User: Which surface of this Actinomycetes glutaredoxin does the nanobody cover?

Target: MHEVTVMTREGCHACADAISDVRRICAELGVSWSEQDVDADPELRAEYGDRIPVFLIDGVEHGYWKIEEDRFRRALAR

Starting nanobody: QVQLQESGGGLVQAGGSLRLSCAASGRTDSINALGWFRQAPGKEREFVATIIWRFGITYYTDSVKGRFTISRDNAKNTVYLQMNSLKPDDTAVYYCAAALDRRLPVRELETYNYWGQGTQVTVSS

Modelled complex:
Amino acid sequence: MHEVTVMTREGCHACADAISDVRRICAELGVSWSEQDVDADPELRAEYGDRIPVFLIDGVEHGYWKIEEDRFRRALAR
Amino acid sequence: QVQLQESGGGLVQAGGSLRLSCAASGRTDSINALGWFRQAPGKEREFVATIIWRFGITYYTDSVKGRFTISRDNAKNTVYLQMNSLKPDDTAVYYCAAALDRRLPVRELETYNYWGQGTQVTVSS
């Protein structure tokens, strides 16, 4: 069973679209997901803040900016 | 070159609480994730919870969400598992585990390189 984390920032318009895709797909697959504000922690901001939104599956970076749906579904089906 | 020492296990009645600790020593600067697995008699070792050390991001198996909380103390190189609302099904040996490779998924048993000796948690009904 997998868990998805989306690295985001307040006021990020691109994040809204990506979160909509993540919410929909995860709901269909029964996969847990959450958002993580990169500005809550200097280490997160340093690692991810220039490339948000960033998508992690079980702590491993899967992609950034946009969800590529087929690829995302395949990663979660494993 | 990482050593893990668990503590805090014991016998508790259903509905009770218990807090496990795992102190890491050795090459602790190489740890990516530090977490907990458990193994009940006759069952395979299963993922419980883990924390990404650098960022404090946590992951939990579904059956413990809302009841267990993993946390870290950076100064002591220690991770804690606060277990509330314990159920008989939580009875198991709990193992602390450390993973070094940040490219590997943190919920997978095979990702973890170093293991503690285990601490018994028994929840009576």
């Amino acid at each position: 069973m997998h868990e998805v984390t989306v690295m985001t920032r307040e006021g990020c318009h691109a994040c809204a679209d990506a979160i909509s895709d993540v919410r929909r797909i995860c709901a269909e697959l029964g996969v847990s997901w959450s958002e993580q504000d990169v500005d809550a922690d200097p280490e997160l901001r340093a690692e991810y803040g220039d490339r948000i939104p960033v998508f992690l599956i079980d702590g491993v970076e899967h992609g950034y900016w946009k969800i590529e749906e087929d690829r995302f579904r395949r990663a979660l089906a494993r | 070159q990482v050593q893990l020492q668990e503590s805090g296990g014991g016998l508790v009645q259903a509905g009770g609480s218990l807090r496990l600790s795992c102190a890491a020593s050795g090459r602790t600067d190489s740890i990516n994730a530090l977490g907990w697995f458990r193994q009940a008699p006759g069952k395979e070792r299963e993922f419980v919870a883990t924390i990404i050390w650098r960022f404090g991001i946590t992951y939990y198996t579904d059956s413990v969400k809302g009841r267990f909380t993993i946390s870290r103390d950076n100064a002591k190189n220690t991770v804690y598992l606060q277990m509330n609302s314990l159920k008989p099904d939580d009875t198991a040996v709990y193992y602390c585990a450390a993973a070094l490779d940040r490219r590997l998924p943190v919920r997978e048993l095979e990702t973890y390189n170093y293991w503690g000796q285990g601490t018994q948690v028994t929840v009576s009904s």

Reply: It covers the target's N-terminus, strand residues including Glu3 and Thr5, the Asp58–Gly59 loop, and a helix bearing Glu43, Leu44, Glu47 and Tyr48. The binder's CDR2 loop meets the helix and strands, while CDR3 lies by the N-terminus and Asp58. Numbering is sequential along each chain. All structures and binding outcomes here are computed predictions, not measurements.

User: What happens with tryptophan in place of the binder's Pro105, isoleucine in place of Val106 and methionine in place of Arg107?

Reply: Predicted affinity decreases sharply. In the starting design, Arg107 forms salt bridges with target Glu3 and Asp58, and Val106 shares a backbone hydrogen bond with Asp58. The candidate has no reliable pose, so no single mutation can be blamed.

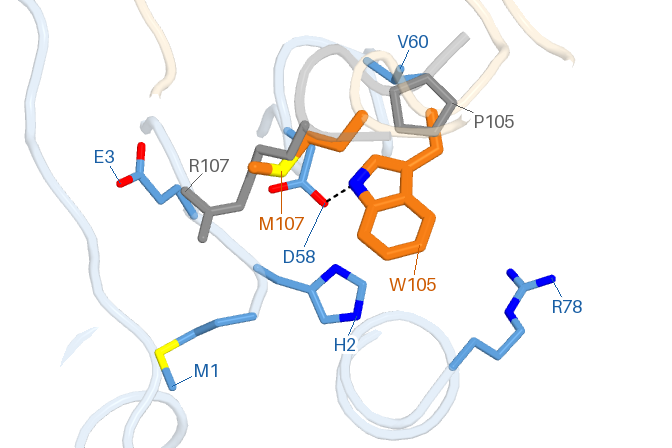
Methionine in place of Arg107 and tryptophan in place of Pro105 near target Glu3 and Asp58, with old side chains gray, new ones orange and target residues blue. These views use one predicted model apiece and draw its polar contacts as dashes; the description keeps to bonds found in a majority of the models.

User: And leucine in place of Phe55, isoleucine in place of Thr58 and lysine in place of Tyr59?

Reply: This is expected to be a much weaker binder than the starting design, which remains the incumbent, or best so far. Two aromatic rings go, Phe55 from the target helix and Tyr59 from beside target Thr5, and the model cannot settle on a placement.

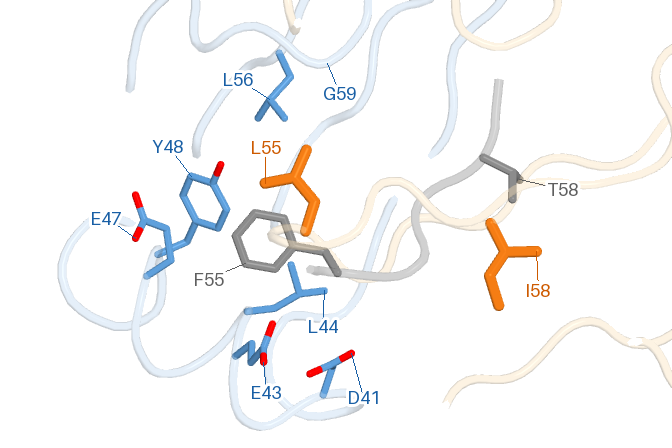
Leucine in place of Phe55 and isoleucine in place of Thr58, with target Leu44 and Gly59.

User: Methionine in place of Leu34?

Reply: Predicted affinity is essentially unchanged, and the incumbent stays. Neither side chain at this CDR1 position keeps contact with the target.

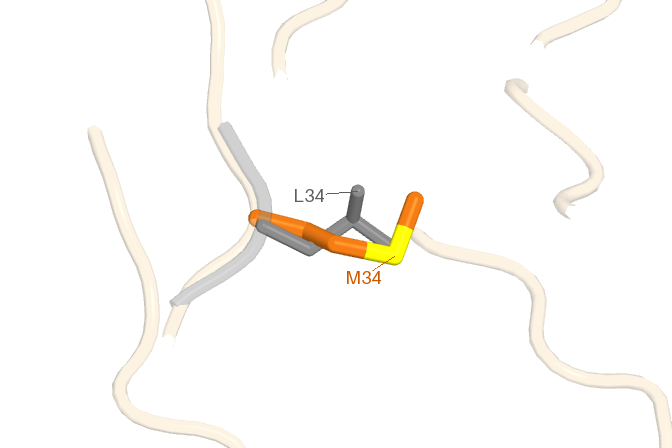
Methionine in place of Leu34, with no target residue nearby.

User: What about histidine in place of Phe55, lysine in place of Pro105 and asparagine in place of Arg107?

Reply: The candidate is inferior by the score. Its pose is uncertain, but histidine may pack less well on the target helix, and asparagine lacks the charge for Arg107's salt bridges.

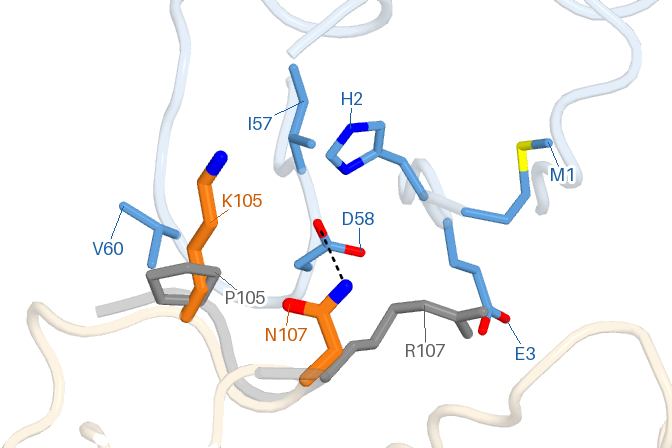
Asparagine in place of Arg107 and lysine in place of Pro105, near target Glu3 and Asp58.

User: Glutamate in place of Arg54, tyrosine in place of Phe55 and tryptophan in place of Tyr59?

Reply: The modelled interaction gets far weaker, with no dependable pose. Arg54 pairs with target Glu43 and Glu47, which would probably repel glutamate, though the larger aromatic side chains may also contribute.

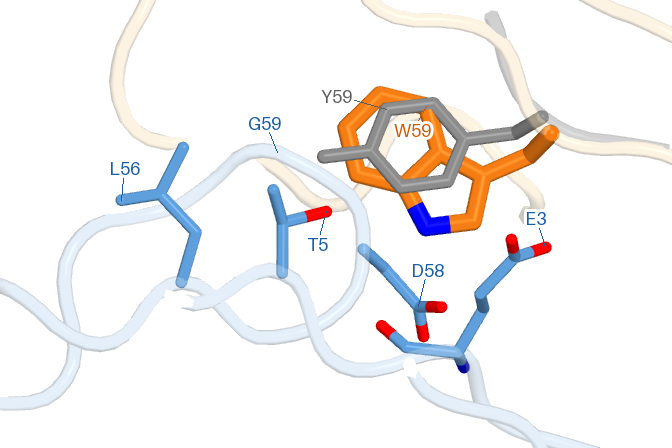
Tryptophan in place of Tyr59, overlaid on the incumbent's pose near target Glu3 and Thr5.

User: Leucine in place of both Phe55 and Ile57, with serine in place of Pro105?

Reply: Predicted affinity increases, and all three mutations carry forward. Ile57 only grazes the target, whereas Leu57 rests against its Met7, Gln36 and Leu44. Leu55 keeps the helix contacts and Ser105 stays peripheral. Better packing at 57 is a plausible cause, but it is not isolated.

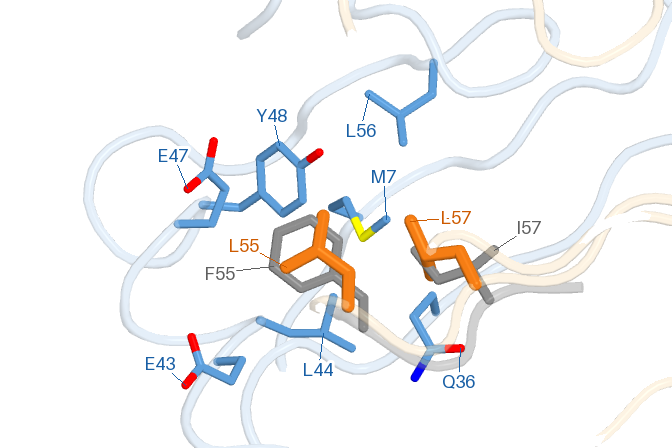
Leucine in place of Phe55 and Ile57, near target Met7, Gln36 and Leu44.

User: How does leucine in place of Arg54 fare?

Reply: It is inferior to the new incumbent by the score. The salt bridges to target Glu43 and Glu47 disappear and leucine hardly reaches Glu43, suggesting that this acidic spot prefers a long, positive side chain.

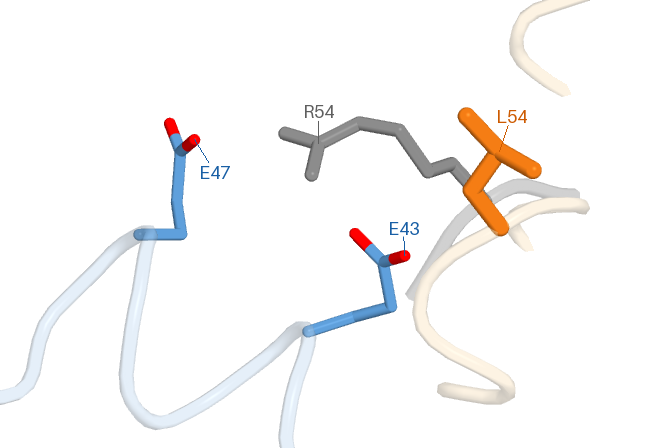
Leucine in place of Arg54, beside target Glu43 and Glu47.

User: Arginine in place of Val106?

Reply: Predicted affinity decreases steeply. Valine sits against target Asp58, bonded backbone to backbone, while arginine yields no trustworthy pose. Despite its complementary charge, it may be too large for that close approach.

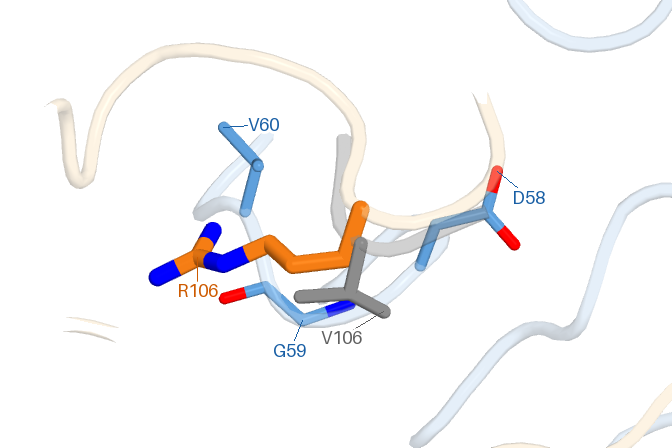
Arginine in place of Val106, near target Asp58, Gly59 and Val60.

User: Serine in place of Thr58, phenylalanine in place of Tyr59 and glycine in place of Ser105?

Reply: The modelled interaction gets weaker. Phe59 preserves the ring's packing but loses the hydrogen bond to target Thr5, while the other two positions remain marginal contacts. The missing hydroxyl is a likely contributor, though glycine could also loosen CDR3.

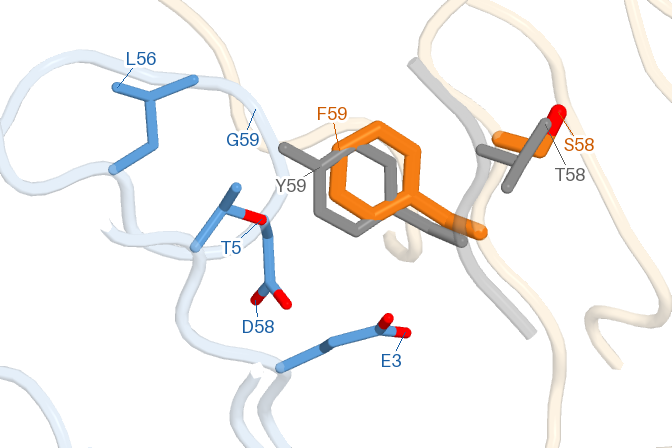
Phenylalanine in place of Tyr59 and serine in place of Thr58, near target Glu3 and Thr5.

User: What does methionine in place of Leu57 do?

Reply: It is expected to make a much weaker binder. On the target, methionine keeps Met7 but trades Gln36 and Leu44 for Leu56. Both side chains are hydrophobic, so leucine's branched shape seems to matter.

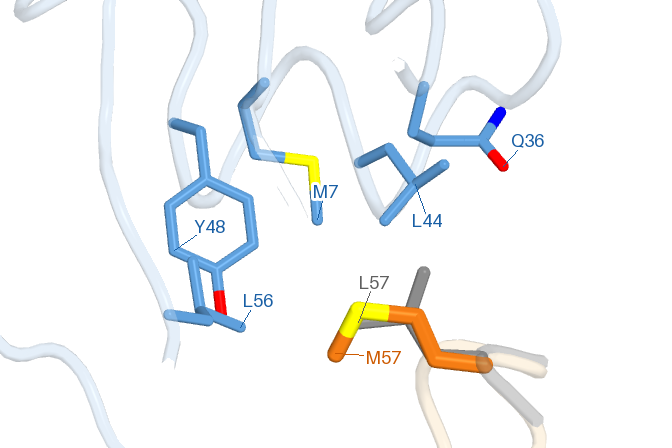
Methionine in place of Leu57, among target Met7, Gln36, Leu44 and Leu56.

User: Phenylalanine in place of Arg107?

Reply: Predicted affinity increases greatly, making this the incumbent. Arginine's salt bridges to target Glu3 and Asp58 and its hydrogen bond to Met1 give way to a ring lying against His2, Glu3 and Asp58. Binder Ser105 now packs against Asp58, although Tyr59 loses that contact, and Tyr59 and framework Lys65 each lose a hydrogen bond. Exposed salt bridges often gain little because water competes for the charges, so burying a ring may be worth more.

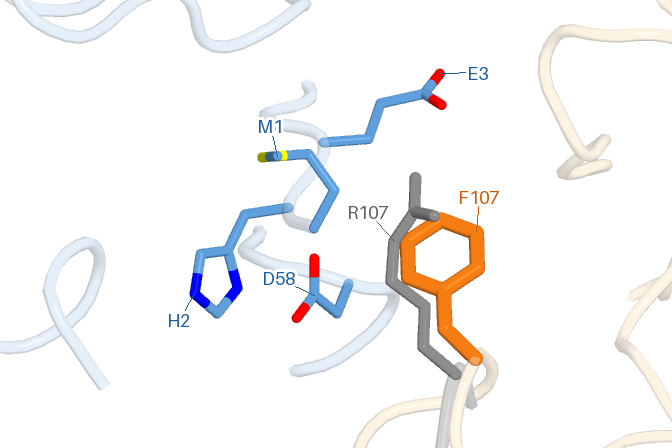
Phenylalanine in place of Arg107, near target His2, Glu3 and Asp58.

User: And lysine in place of Leu55?

Reply: By the score, it is far inferior. Lysine gains a salt bridge to target Glu47 and a hydrogen bond to Tyr48, but stops packing against Glu43, and binder Arg54 loses its own bridge to Glu47. The two positive residues may compete for one partner.

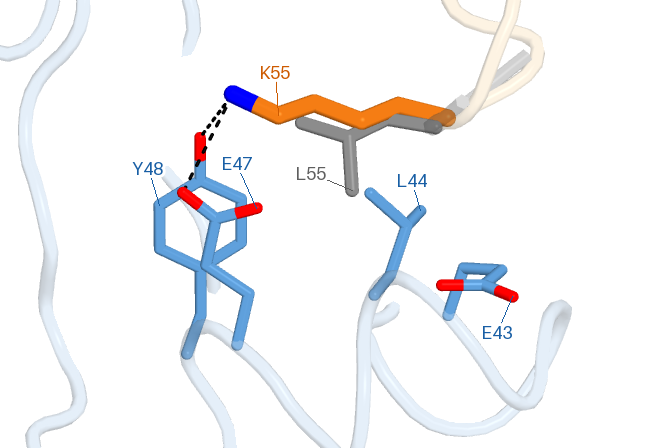
Lysine in place of Leu55, beside target Glu47 and Tyr48.

User: Serine in place of Ala33, phenylalanine in place of Leu55 and lysine in place of Leu104?

Reply: The modelled interaction gets stronger, and this candidate becomes the incumbent. Phe55 covers the same four helix residues as leucine, Ser33 makes no lasting contact, and Lys104 only skims target Asp58 and Val60. Binder Arg54 gains packing on target Glu43, while Leu57 loses target Met7. These contacts do not clearly explain the gain.

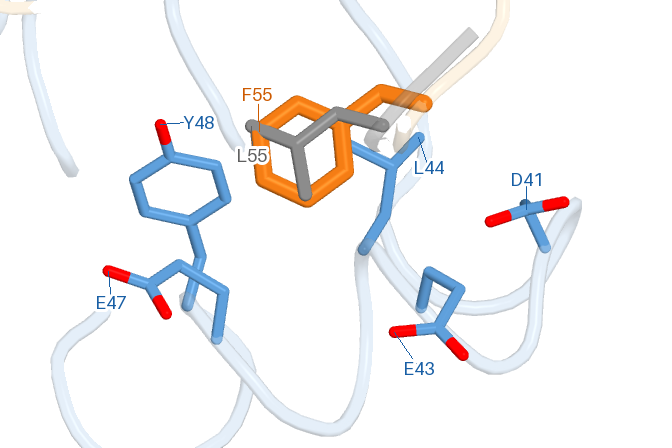
Phenylalanine in place of Leu55, with target Glu43, Leu44, Glu47 and Tyr48.

User: Tryptophan in place of Phe55?

Reply: Predicted affinity decreases. The larger ring additionally reaches target Asp41, but binder Tyr59 loses its hydrogen bond to target Thr5. Extra bulk may nudge CDR2 out of position.

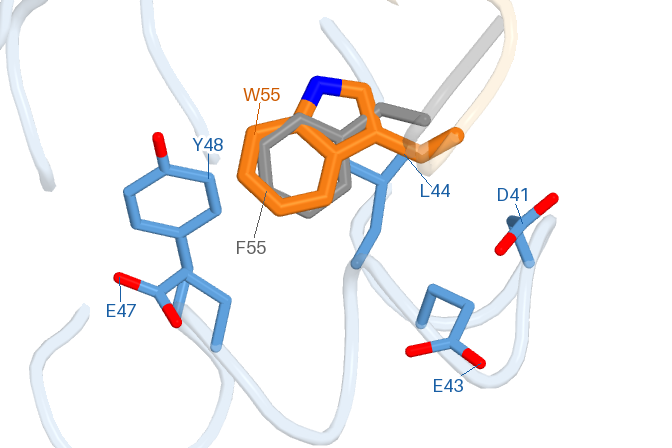
Tryptophan in place of Phe55, near target Asp41, Leu44 and Tyr48.

User: How about asparagine in place of Arg54?

Reply: A weaker binder is expected. Short, neutral asparagine loses both salt bridges and merely brushes target Glu43, as leucine does. Polarity alone apparently cannot replace arginine's charge and reach.

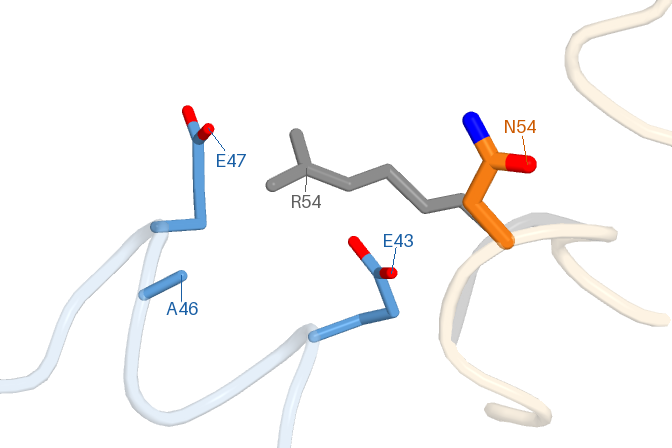
Asparagine in place of Arg54, beside target Glu43 and Glu47.

User: Glycine in place of Leu57, tryptophan in place of Tyr59 and lysine in place of Phe107?

Reply: This candidate is far inferior by the score and cannot be placed reliably. It removes the leucine against target Gln36 and Leu44, the hydroxyl by Thr5 and the ring at the N-terminus, any of which could matter.

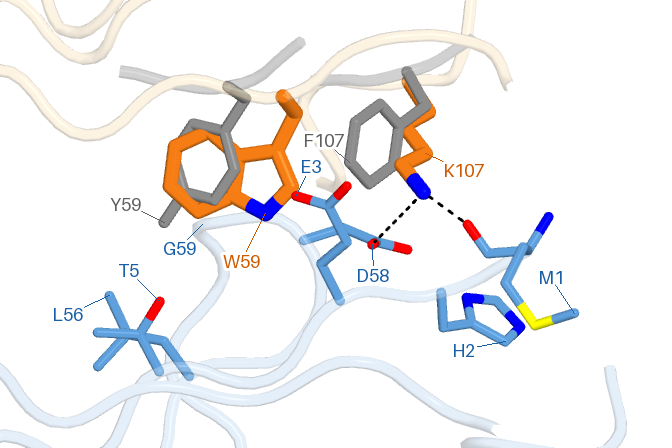
Tryptophan in place of Tyr59 and lysine in place of Phe107, near target Glu3, Thr5 and Asp58.

User: Tyrosine in place of Leu57, asparagine in place of Tyr59 and serine in place of Lys104?

Reply: The modelled interaction gets much weaker, and no clear pose emerges. Tyrosine may crowd the space by target Gln36 and Leu44, while asparagine lacks the ring that covers Glu3 and Gly59.

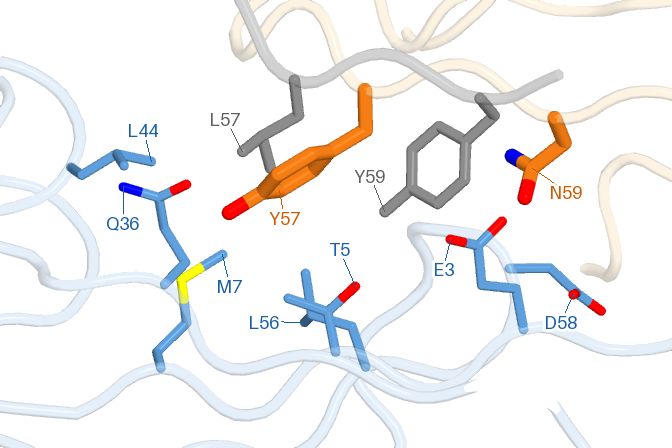
Tyrosine in place of Leu57 and asparagine in place of Tyr59, near target Thr5, Gln36 and Leu44.

User: Proline in place of Arg54, tryptophan in place of Phe55 and leucine in place of Phe107?

Reply: Predicted affinity decreases by a wide margin. Trp55 retains the helix contacts, but Pro54 forms no salt bridges, and Leu107 holds only target Asp58, releasing Met1, His2 and Glu3. Binder Asp62 also comes close to target Glu3, a likely repulsion.

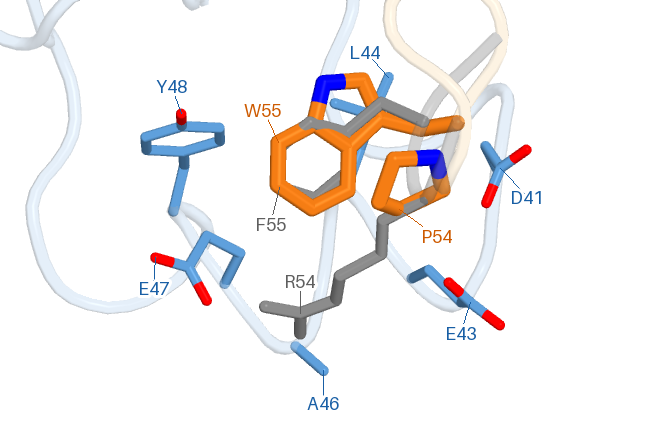
Tryptophan in place of Phe55 and proline in place of Arg54, near target Glu43 and Glu47.

User: And asparagine in place of Tyr59 alone?

Reply: It is expected to be a far weaker binder. Tyrosine lies against target Glu3 and Gly59 and hydrogen-bonds to Thr5, whereas asparagine leaves the pose unresolved. That points to Tyr59 as an anchor.

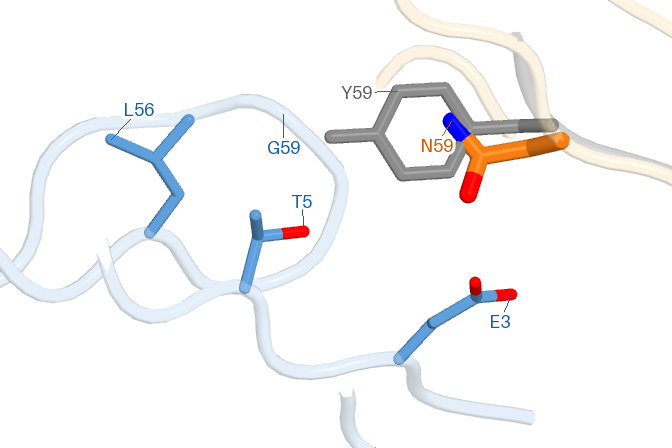
Asparagine in place of Tyr59, overlaid on the incumbent's pose near target Glu3, Thr5 and Gly59.

User: Which design is best overall?

Reply: The incumbent with Ser33, Leu57, Lys104, Ser105 and Phe107, and the original Phe55 restored. It is far superior to the start by the score, and its interface is modelled with confidence.

Final nanobody: QVQLQESGGGLVQAGGSLRLSCAASGRTDSINSLGWFRQAPGKEREFVATIIWRFGLTYYTDSVKGRFTISRDNAKNTVYLQMNSLKPDDTAVYYCAAALDRRKSVFELETYNYWGQGTQVTVSS

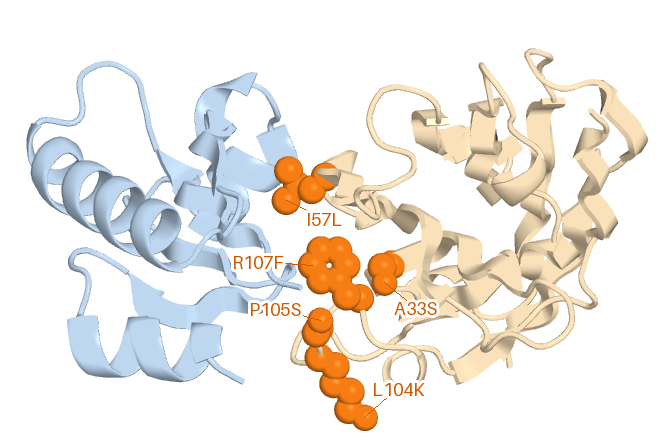
The final complex, with the target pale blue, the binder pale orange and side chains that differ from the start as orange spheres.

User: What does this target want from a binder?

Reply: Along the target helix, the predictions favor arginine at binder position 54, pairing with Glu43 and Glu47, and a moderately sized hydrophobic residue, phenylalanine or leucine, at 55. They favor leucine at 57 against target Gln36 and Leu44, and tyrosine at 59 for its ring and its hydrogen bond to Thr5. In CDR3, they favor compact valine at 106 beside target Asp58, and phenylalanine at 107 over the N-terminus. Binder Lys65 and Arg102 add salt bridges to target Glu3 and Glu47 respectively, though no mutation tests them.

The predictions argue against neutralizing 54, lysine or tryptophan at 55, methionine at 57, asparagine at 59 and arginine at 106. Although the surface is acidic, positive charge appears to help only in particular spots, and elsewhere well-fitted packing seems to count for more.